# Changing a nanobody against a cupin barrel protein

The target was Cupin 2 conserved barrel domain protein, from the FCB group.

Target sequence: MDDVQVSAWKALPVVEPAPGMARRLMSGKQAMLAWFEFEPGARVPWHRHENEQFTYVLQGRLRLRIGEEPSREVVLAAGDVVCIPANVPHEAEALEATVSLDVFSPPRQDWLS

Starting nanobody, numbered sequentially along the chain: DVQLVESGGGLVQAGGSLRLSCAASGFTLSDYTTYWGRQAPGKGREWVSGIFRLLGRLAYASSVKGRFTISRDNAKNTLYLQMNNLKPEDTALYYCARPSDGREPSAYWGQGTQVTVSS

Structure prediction before any mutation:
Amino acid sequence: MDDVQVSAWKALPVVEPAPGMARRLMSGKQAMLAWFEFEPGARVPWHRHENEQFTYVLQGRLRLRIGEEPSREVVLAAGDVVCIPANVPHEAEALEATVSLDVFSPPRQDWLS
Amino acid sequence: DVQLVESGGGLVQAGGSLRLSCAASGFTLSDYTTYWGRQAPGKGREWVSGIFRLLGRLAYASSVKGRFTISRDNAKNTLYLQMNNLKPEDTALYYCARPSDGREPSAYWGQGTQVTVSS
């Protein structure tokens, strides 16, 4: 019971990691949830990480470019979900004001320090 | 049916103020992200300010921060934009919007209200 965490998204600290976006997170030992809010046009630049990532769009539209040669482009609307495997490079752009929930496994340690 | 109806636009001198209203019907404003956008003549649509769903975080484009204030009245189901210290470059058709919330291809948009700022 000592590792049980109970909170609400509104009570968790907000960070603005880049222009036009806000992030809140809750991390366990094996996975992390992140709540993202994007202004239209906000971008996540091309990158990769060892974490497997799921992105679920709650409202809005998020364009993703995923992978190298060939890359694929997908647009996630509300209700859509994607799994990006570990170490697959990707970038994103919010085509509208967008709210998404991301899951990372293992947790993004670069966001915890 | 979802409808968004803007009002409150007009002609105003530079430095002046206007308050825009967006009456929403067919949905509860506070359940969704909603925002103001604008389109100047010969230009594309520009996001101005929004309120994000669930958590209510307010956000503003850098060009309007400190001059514009977004708000809503849940009892009237109405979104507002208070615009102060208006500049000629704020001249545009202002519209309110609800971003898409399903697999259907479109956001819902109002027809807009014209704001013209004279120098």
């Amino acid at each position: 019971m000592d590792d049980v965490q109970v909170s609400a998204w509104k009570a968790l600290p907000v960070v603005e990691p880049a222009p036009g976006m806000a992030r809140r997170l809750m991390s366990g030992k094996q996975a992390m949830l992140a709540w993202f809010e994007f202004e239209p046009g906000a971008r996540v630049p091309w990158h990769r990480h060892e974490n497997e990532q799921f992105t679920y769009v709650l409202q809005g539209r998020l364009r993703l470019r995923i992978g190298e040669e060939p890359s694929r482009e997908v647009v996630l609307a509300a209700g859509d979900v994607v799994c990006i495997p570990a170490n697959v490079p990707h970038e994103a752009e919010a085509l509208e004001a967008t709210v998404s929930l991301d899951v990372f496994s293992p947790p993004r340690q670069d966001w915890l320090s | 049916d979802v409808q968004l109806v803007e009002s409150g636009g007009g002609l105003v001198q530079a430095g002046g103020s206007l308050r825009l209203s967006c009456a929403a019907s067919g949905f509860t404003l506070s359940d969704y992200t909603t925002y103001w956008g604008r389109q100047a003549p010969g230009k594309g649509r520009e996001w101005v300010s929004g309120i994000f769903r669930l958590l209510g975080r307010l956000a503003y484009a850098s060009s309007v921060k400190g001059r514009f204030t977004i708000s809503r009245d849940n009892a009237k189901n109405t979104l507002y934009l208070q615009m102060n210290n208006l500049k000629p470059e704020d001249t545009a058709l202002y519209y309110c919007a609800r971003p898409s919330d399903g697999r259907e291809p479109s956001a819902y948009w109002g027809q807009g209200t014209q704001v013209t700022v004279s120098s």

Every structure here was modeled and every binding outcome predicted; nothing was measured.

## Candidate 1: Asp101Trp

Asp101, in the binder's CDR3, only grazed target Ala78. Changing it to tryptophan was predicted to diminish binding greatly, and the starting design was retained. The variant could not be placed reliably, so contacts offered no explanation, though the large ring may have been hard to accommodate.

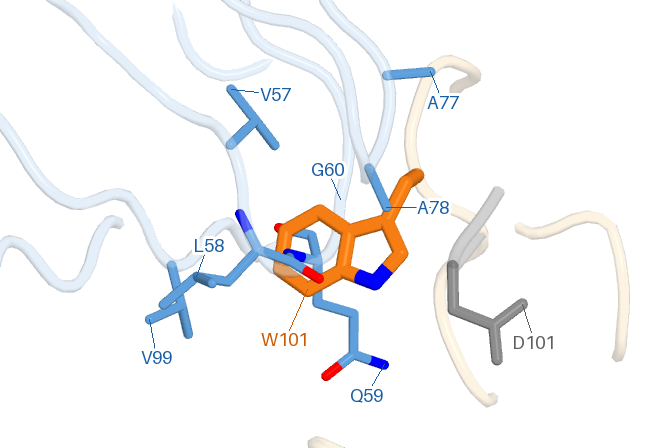
Asp101Trp laid onto the earlier pose near target Gln59, Ala77 and Ala78, with the old side chain gray, the new one orange and target residues blue. Each close-up shows one of several predicted models, with close polar atoms joined by dashes; the text goes by what most predictions agree on, which may be fewer bonds.

## Candidate 2: Pro105Glu

Pro105, also in CDR3, had no lasting contact with the target. The calculation strongly favored glutamate, making this the best design so far. The backbone of Glu105 hydrogen-bonded to target Arg61, as did binder Ser100, while binder Asp31 and Thr33 gained contacts with target Gln59 and Ala97, respectively. Since proline restricts the backbone, its removal probably let the loop settle better.

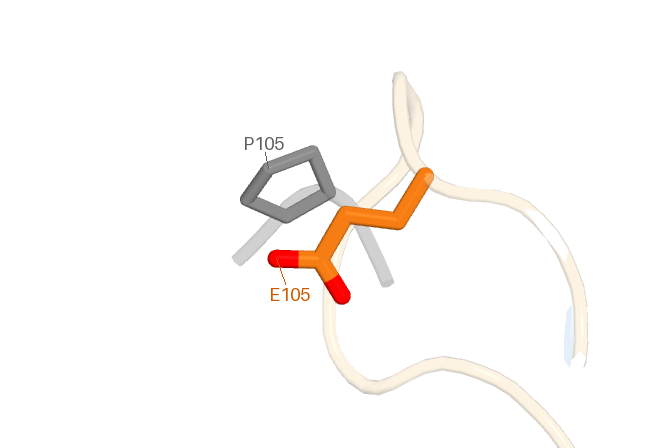
Pro105Glu, with no target residue close enough to be drawn.

## Candidate 3: Arg53Asp + Leu58Ala + Pro99Thr

In CDR2, Arg53 hydrogen-bonded to the backbone of target Leu58, while the binder's own Leu58 made no steady contact. Both Arg53 and CDR3's Pro99 rested against target Gln59. The combination was heavily disfavored and was dropped. No dependable pose emerged, and the damage could not be assigned to any one change.

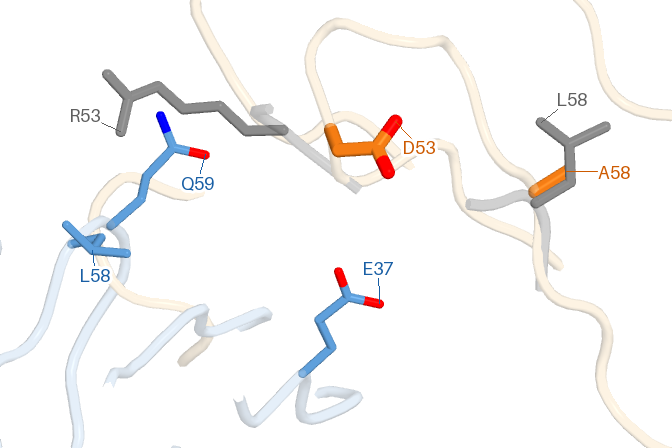
Arg53Asp + Leu58Ala laid onto the earlier pose, beside target Glu37, Leu58 and Gln59.

## Candidate 4: Arg53Tyr + Leu55Trp + Ala107Pro

Binder Arg53 touched target Leu58 and Gln59, and its CDR2 neighbor Leu55 lay against target Trp9, Lys10, Arg24 and Trp35. In CDR3, Ala107 met target Glu96. Together the changes were predicted to boost binding, and all were carried forward.

Tyr53 gave up the backbone hydrogen bond but lay against target Trp35 and Gln59, while Trp55 and Pro107 kept their predecessors' partners. Binder Thr33 and Tyr35 lost touch with target Ala97 and Pro40, respectively. Aromatic packing or a stiffer CDR3 may have helped, but neither was isolated.

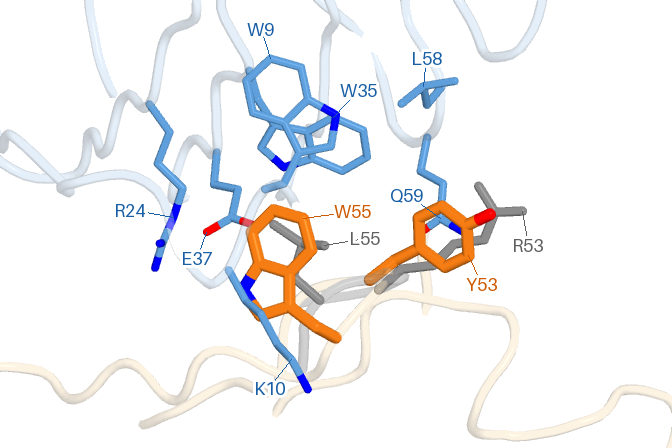
Leu55Trp + Arg53Tyr among target Trp9, Arg24, Trp35 and Gln59.

## Candidate 5: Ser100Tyr

Ser100, in CDR3, hydrogen-bonded to target Glu96 through both its side chain and its backbone. Tyrosine was disfavored by the calculation and was not kept. It made only marginal contact with Glu96, and binder Pro107 lost that partner too. The ring probably held its hydroxyl too far out to substitute for serine's.

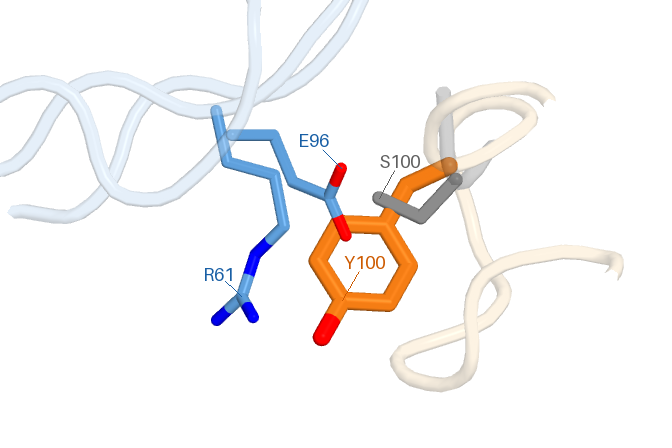
Ser100Tyr beside target Arg61 and Glu96.

## Candidate 6: Asp31Asn + Tyr32Thr + Pro99Leu

These binder residues all met target Gln59: CDR1's Asp31 through a backbone hydrogen bond, Tyr32 faintly, and CDR3's Pro99 through packing. Predicted binding diminished sharply, so the set was discarded.

Thr32 hydrogen-bonded to Gln59, and Leu99 reached target Gln59, Glu96 and Ala97. However, binder residues 31 and 100 lost their backbone hydrogen bonds, and Tyr35 and Leu54 came away from target Ala97 and Trp35. The new contacts may have come at the price of shifting the whole binder.

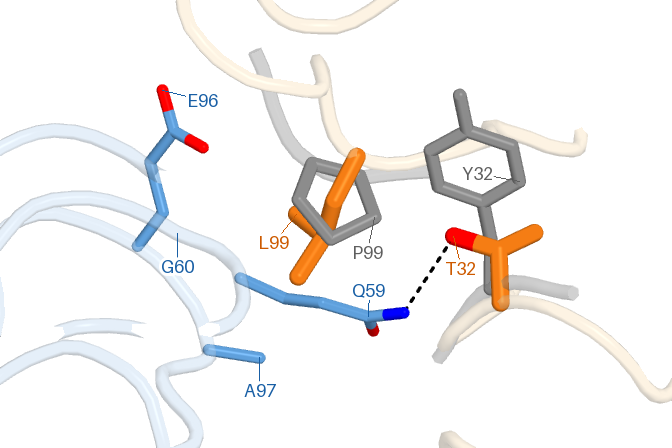
Pro99Leu + Tyr32Thr near target Gln59, Glu96 and Ala97.

## Candidate 7: Trp55Leu

Binder Trp55 sat against target Trp9, Lys10, Arg24 and Trp35. Restoring leucine was predicted to boost binding, and this became the best design so far. Leu55 kept all those partners except Lys10, while binder Tyr53 left Trp35.

The patch, built from rings and long basic side chains, apparently suited a medium-sized hydrophobic residue better than a bulky one. The reversal also implied that candidate 4 owed its gain to Arg53Tyr, Ala107Pro or both.

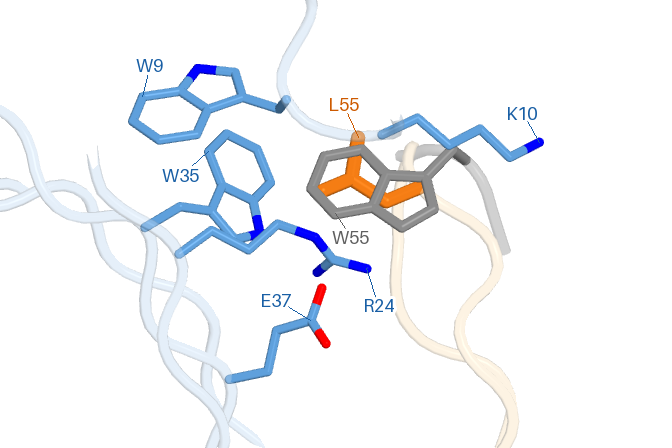
Trp55Leu against target Trp9, Lys10, Arg24 and Trp35.

## Candidate 8: Phe52Met + Arg57Phe + Gly102Arg

In CDR2, Phe52 covered target Glu37, Phe38 and Glu39. Binder Arg57 touched target Ala22 and formed a salt bridge with Glu37, close to the like charge of target Arg24. CDR3's Gly102 skimmed target Arg61 and Ala77. The calculation strongly disfavored these changes, and none was kept.

Met52 held only Glu37, Phe57 lay against target Lys10, Arg24 and Glu37, and Arg102 found little to touch. Losing the Phe52 ring and the salt bridge plausibly outweighed any relief from charge repulsion.

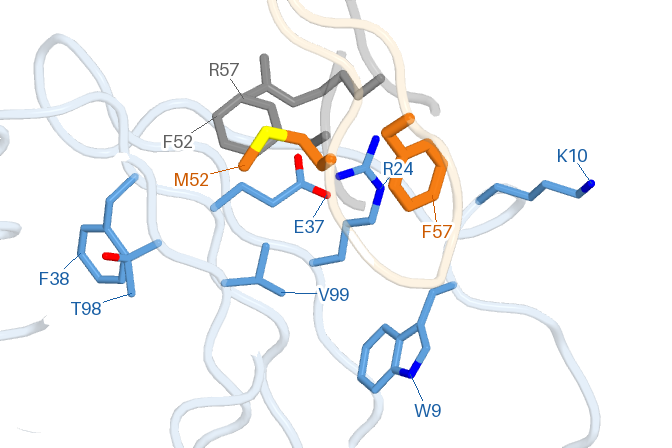
Arg57Phe + Phe52Met near target Lys10, Arg24, Glu37 and Phe38.

## Candidate 9: Leu55Ile

Binder Leu55 nestled against target Trp9, Arg24 and Trp35. Isoleucine left predicted binding about the same, so leucine stayed. Ile55 touched the same residues plus target Lys10, suggesting that size and hydrophobicity mattered more here than branching.

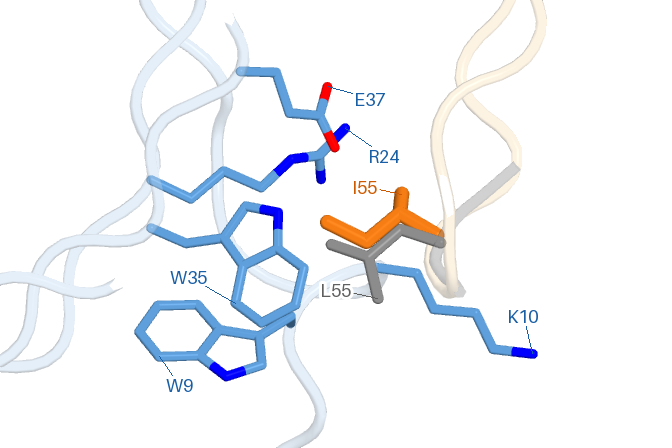
Leu55Ile among target Trp9, Lys10, Arg24 and Trp35.

## Candidate 10: Glu105Thr

The backbone of binder Glu105 hydrogen-bonded to target Arg61. The calculation was essentially indifferent to threonine, and glutamate remained. Thr105 only brushed Arg61, so neither that bond nor the negative charge seemed essential. This supported the idea that candidate 2 gained mainly by removing proline.

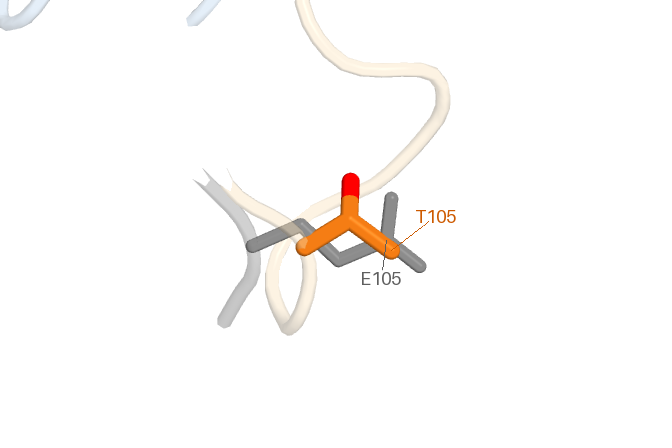
Glu105Thr, with no target residue near enough to appear.

## Candidate 11: Ser100Lys

Binder Ser100 hydrogen-bonded to target Arg61 and Glu96. Lysine was predicted to diminish binding and was set aside. Despite their opposite charges, Lys100 hardly met Glu96, and the hydrogen bonds disappeared. A short polar side chain probably fitted this spot better than a long, flexible one.

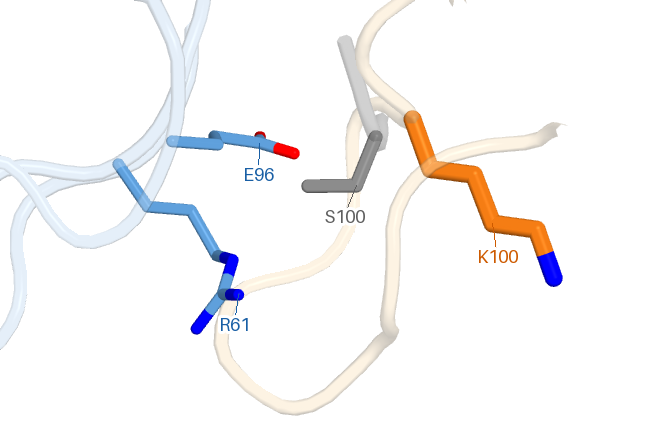
Ser100Lys beside target Arg61 and Glu96.

## Candidate 12: Phe52Pro

Binder Phe52 lay across target Glu37, Phe38 and Glu39, where a strand ran into a loop. Proline was strongly disfavored, and phenylalanine stayed. Pro52 scarcely reached Glu37, binder Thr33 lost its side-chain hydrogen bond to target Gln59, and binder Leu55 left target Trp9. Proline likely both removed a broad packing surface and distorted CDR2.

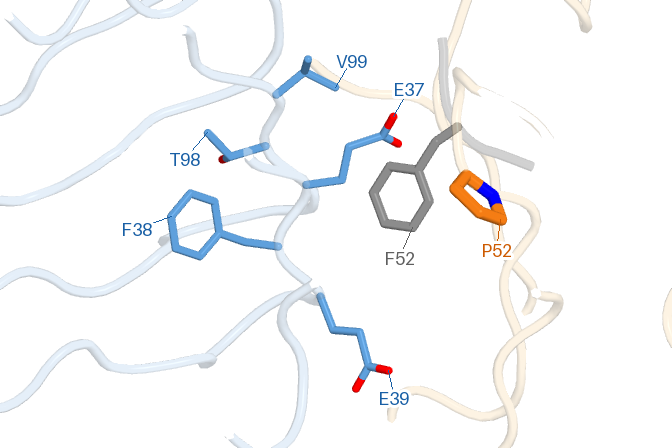
Phe52Pro facing target Glu37, Phe38 and Glu39.

## Candidate 13: Arg103Lys

Arg103, in CDR3, formed a salt bridge with target Asp80, hydrogen-bonded to Arg61 and the Val75 backbone, and lay along Val75 and Ala77. Predicted binding was practically unchanged with lysine, which was not adopted. Lys103 lost Val75 but kept the other target partners, so a long, positive side chain appeared sufficient.

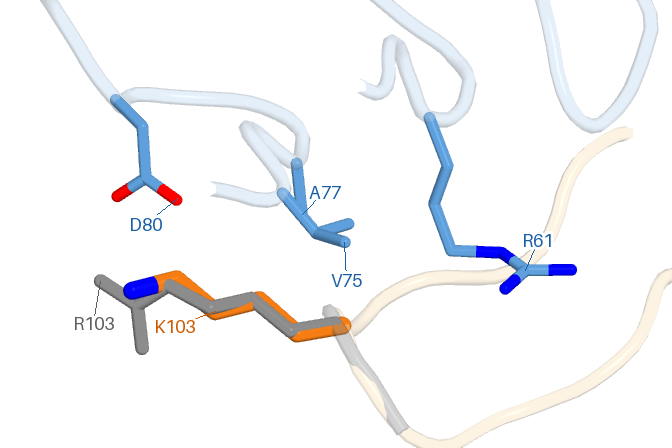
Arg103Lys with target Arg61, Val75, Ala77 and Asp80.

## Candidate 14: Ser100Tyr

This change was now made with leucine at binder position 55, where Ser100 hydrogen-bonded to target Arg61 and Glu96. The calculation disfavored it, and serine was retained. Tyr100 kept only the backbone bond to Glu96, and binder Arg103 and Pro107 lost contacts. As with lysine, extra bulk seemed to unsettle CDR3.

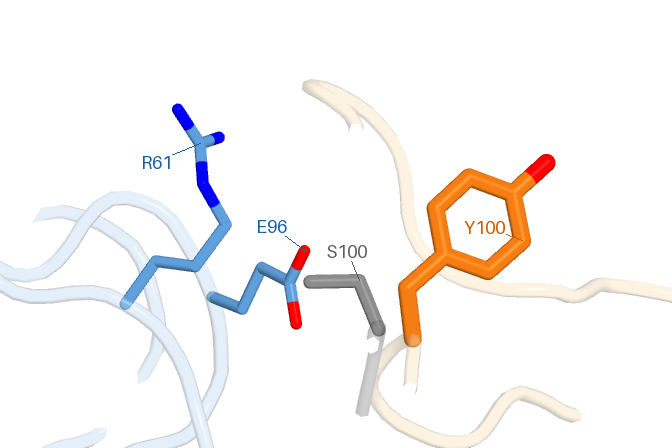
Ser100Tyr near target Arg61 and Glu96.

## Candidate 15: Tyr35His + Phe52Arg + Gly102Pro

CDR1's Tyr35 rested on target Ala97, binder Phe52 spanned target Glu37 to Glu39, and binder Gly102 lightly touched target Arg61 and Ala77. The changes were predicted to diminish binding severely and were dropped. With no trustworthy pose, contacts could not explain why. Loss of Phe52 was a reasonable suspect, though either other change could have contributed.

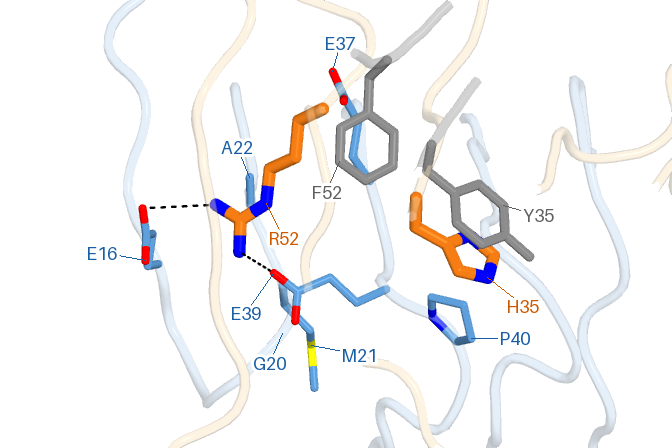
Phe52Arg + Tyr35His laid onto the earlier pose, near target Glu37, Glu39 and Pro40.

## Candidate 16: Tyr35Leu + Pro99His + Gly102Trp

Binder Tyr35 leaned on target Ala97. In CDR3, Pro99 grazed target Gln59, Gly60, Glu96 and Ala97, and Gly102 grazed Arg61 and Ala77. This set was heavily disfavored, leaving the best design so far in place.

His99 met target Glu96 and Trp102 reached target Ala78 and Gly79, but Leu35 made only faint contact, and binder Arg103 lost its hold on target Arg61 and Val75. Larger residues may have pushed CDR3 out of position.

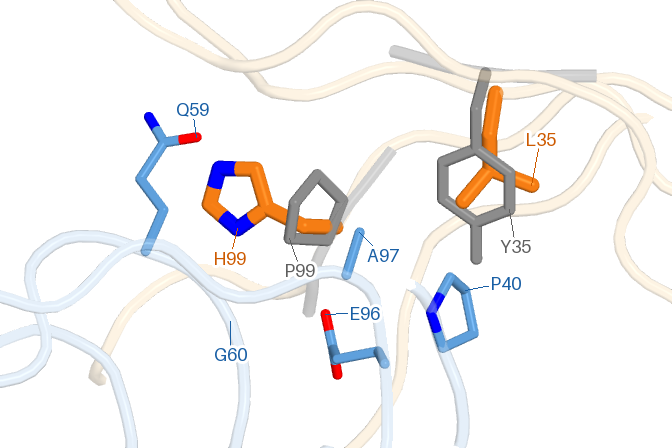
Pro99His + Tyr35Leu near target Pro40, Gln59, Glu96 and Ala97.

## Candidate 17: Tyr35Arg

Here binder Tyr35, which lay against target Ala97, was changed alone. Arginine was predicted to diminish binding and was not carried forward. It touched target Pro40 instead, and binder Arg103 lost its backbone bond to target Arg61. The small, nonpolar alanine probably paired better with a ring than with a charged chain.

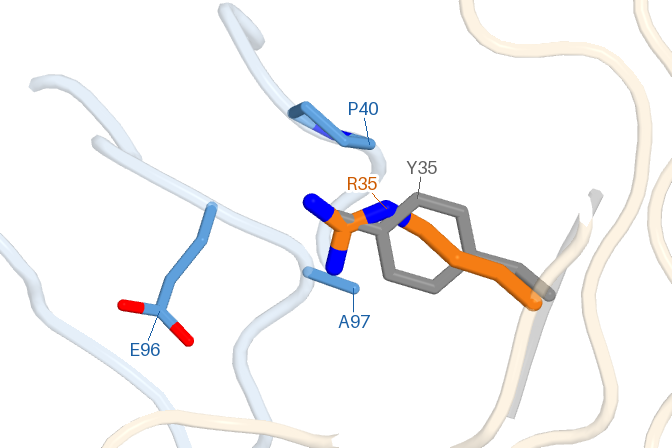
Tyr35Arg with target Pro40, Glu96 and Ala97.

## Candidate 18: Asp31Thr

Binder Asp31 hydrogen-bonded to target Gln59 through its backbone. Threonine was neither favored nor disfavored to any clear degree, so aspartate stayed. Thr31 made the same bond, presumably because a backbone contact depended little on the side chain.

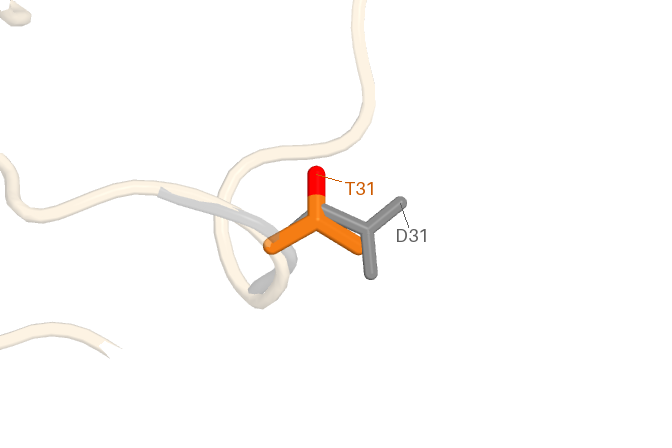
Asp31Thr, with no target residue within drawing range.

## What the predictions favored

The best design overall was candidate 7, which carried Arg53Tyr + Pro105Glu + Ala107Pro. It was predicted to bind far better than the start, and its interface was modeled with confidence.

Final sequence: DVQLVESGGGLVQAGGSLRLSCAASGFTLSDYTTYWGRQAPGKGREWVSGIFYLLGRLAYASSVKGRFTISRDNAKNTLYLQMNNLKPEDTALYYCARPSDGREESPYWGQGTQVTVSS

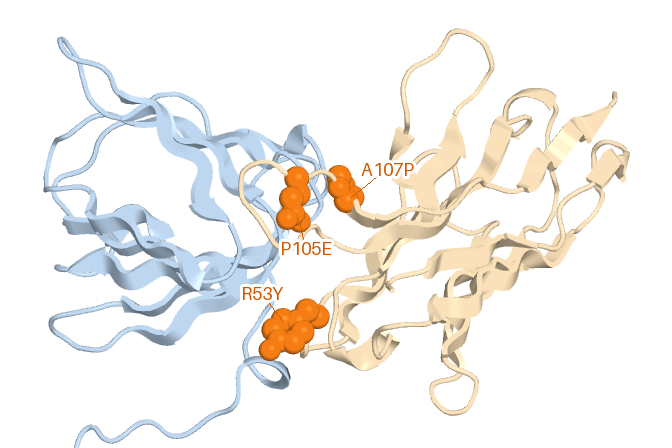
The whole final complex, with the target pale blue, the binder pale orange and side chains that differ from the start as orange spheres.

In CDR2, the predictions favored phenylalanine at 52 across target Glu37 to Glu39, and leucine or isoleucine at 55 against target Trp9, Arg24 and Trp35. The best design also had Tyr53 on target Gln59 and Val99 and Arg57 paired with Glu37, though neither was tested alone. In CDR1, tyrosine was preferred at 35 over target Ala97, while residues 31 to 33 held target Gln59, partly through their backbone.

In CDR3, the calculation favored a small serine at 100 to bond with target Arg61 and Glu96, and accepted arginine or lysine at 103 opposite target Asp80. Glutamate or threonine served at 105, and Pro107 lay against target Glu96.

The predictions argued against proline at 52 or 105, tryptophan at 55 or 101, long or bulky residues at 100, and arginine at 35. Every combination that altered Pro99 or Gly102 was also strongly disfavored, although their separate roles remained unresolved.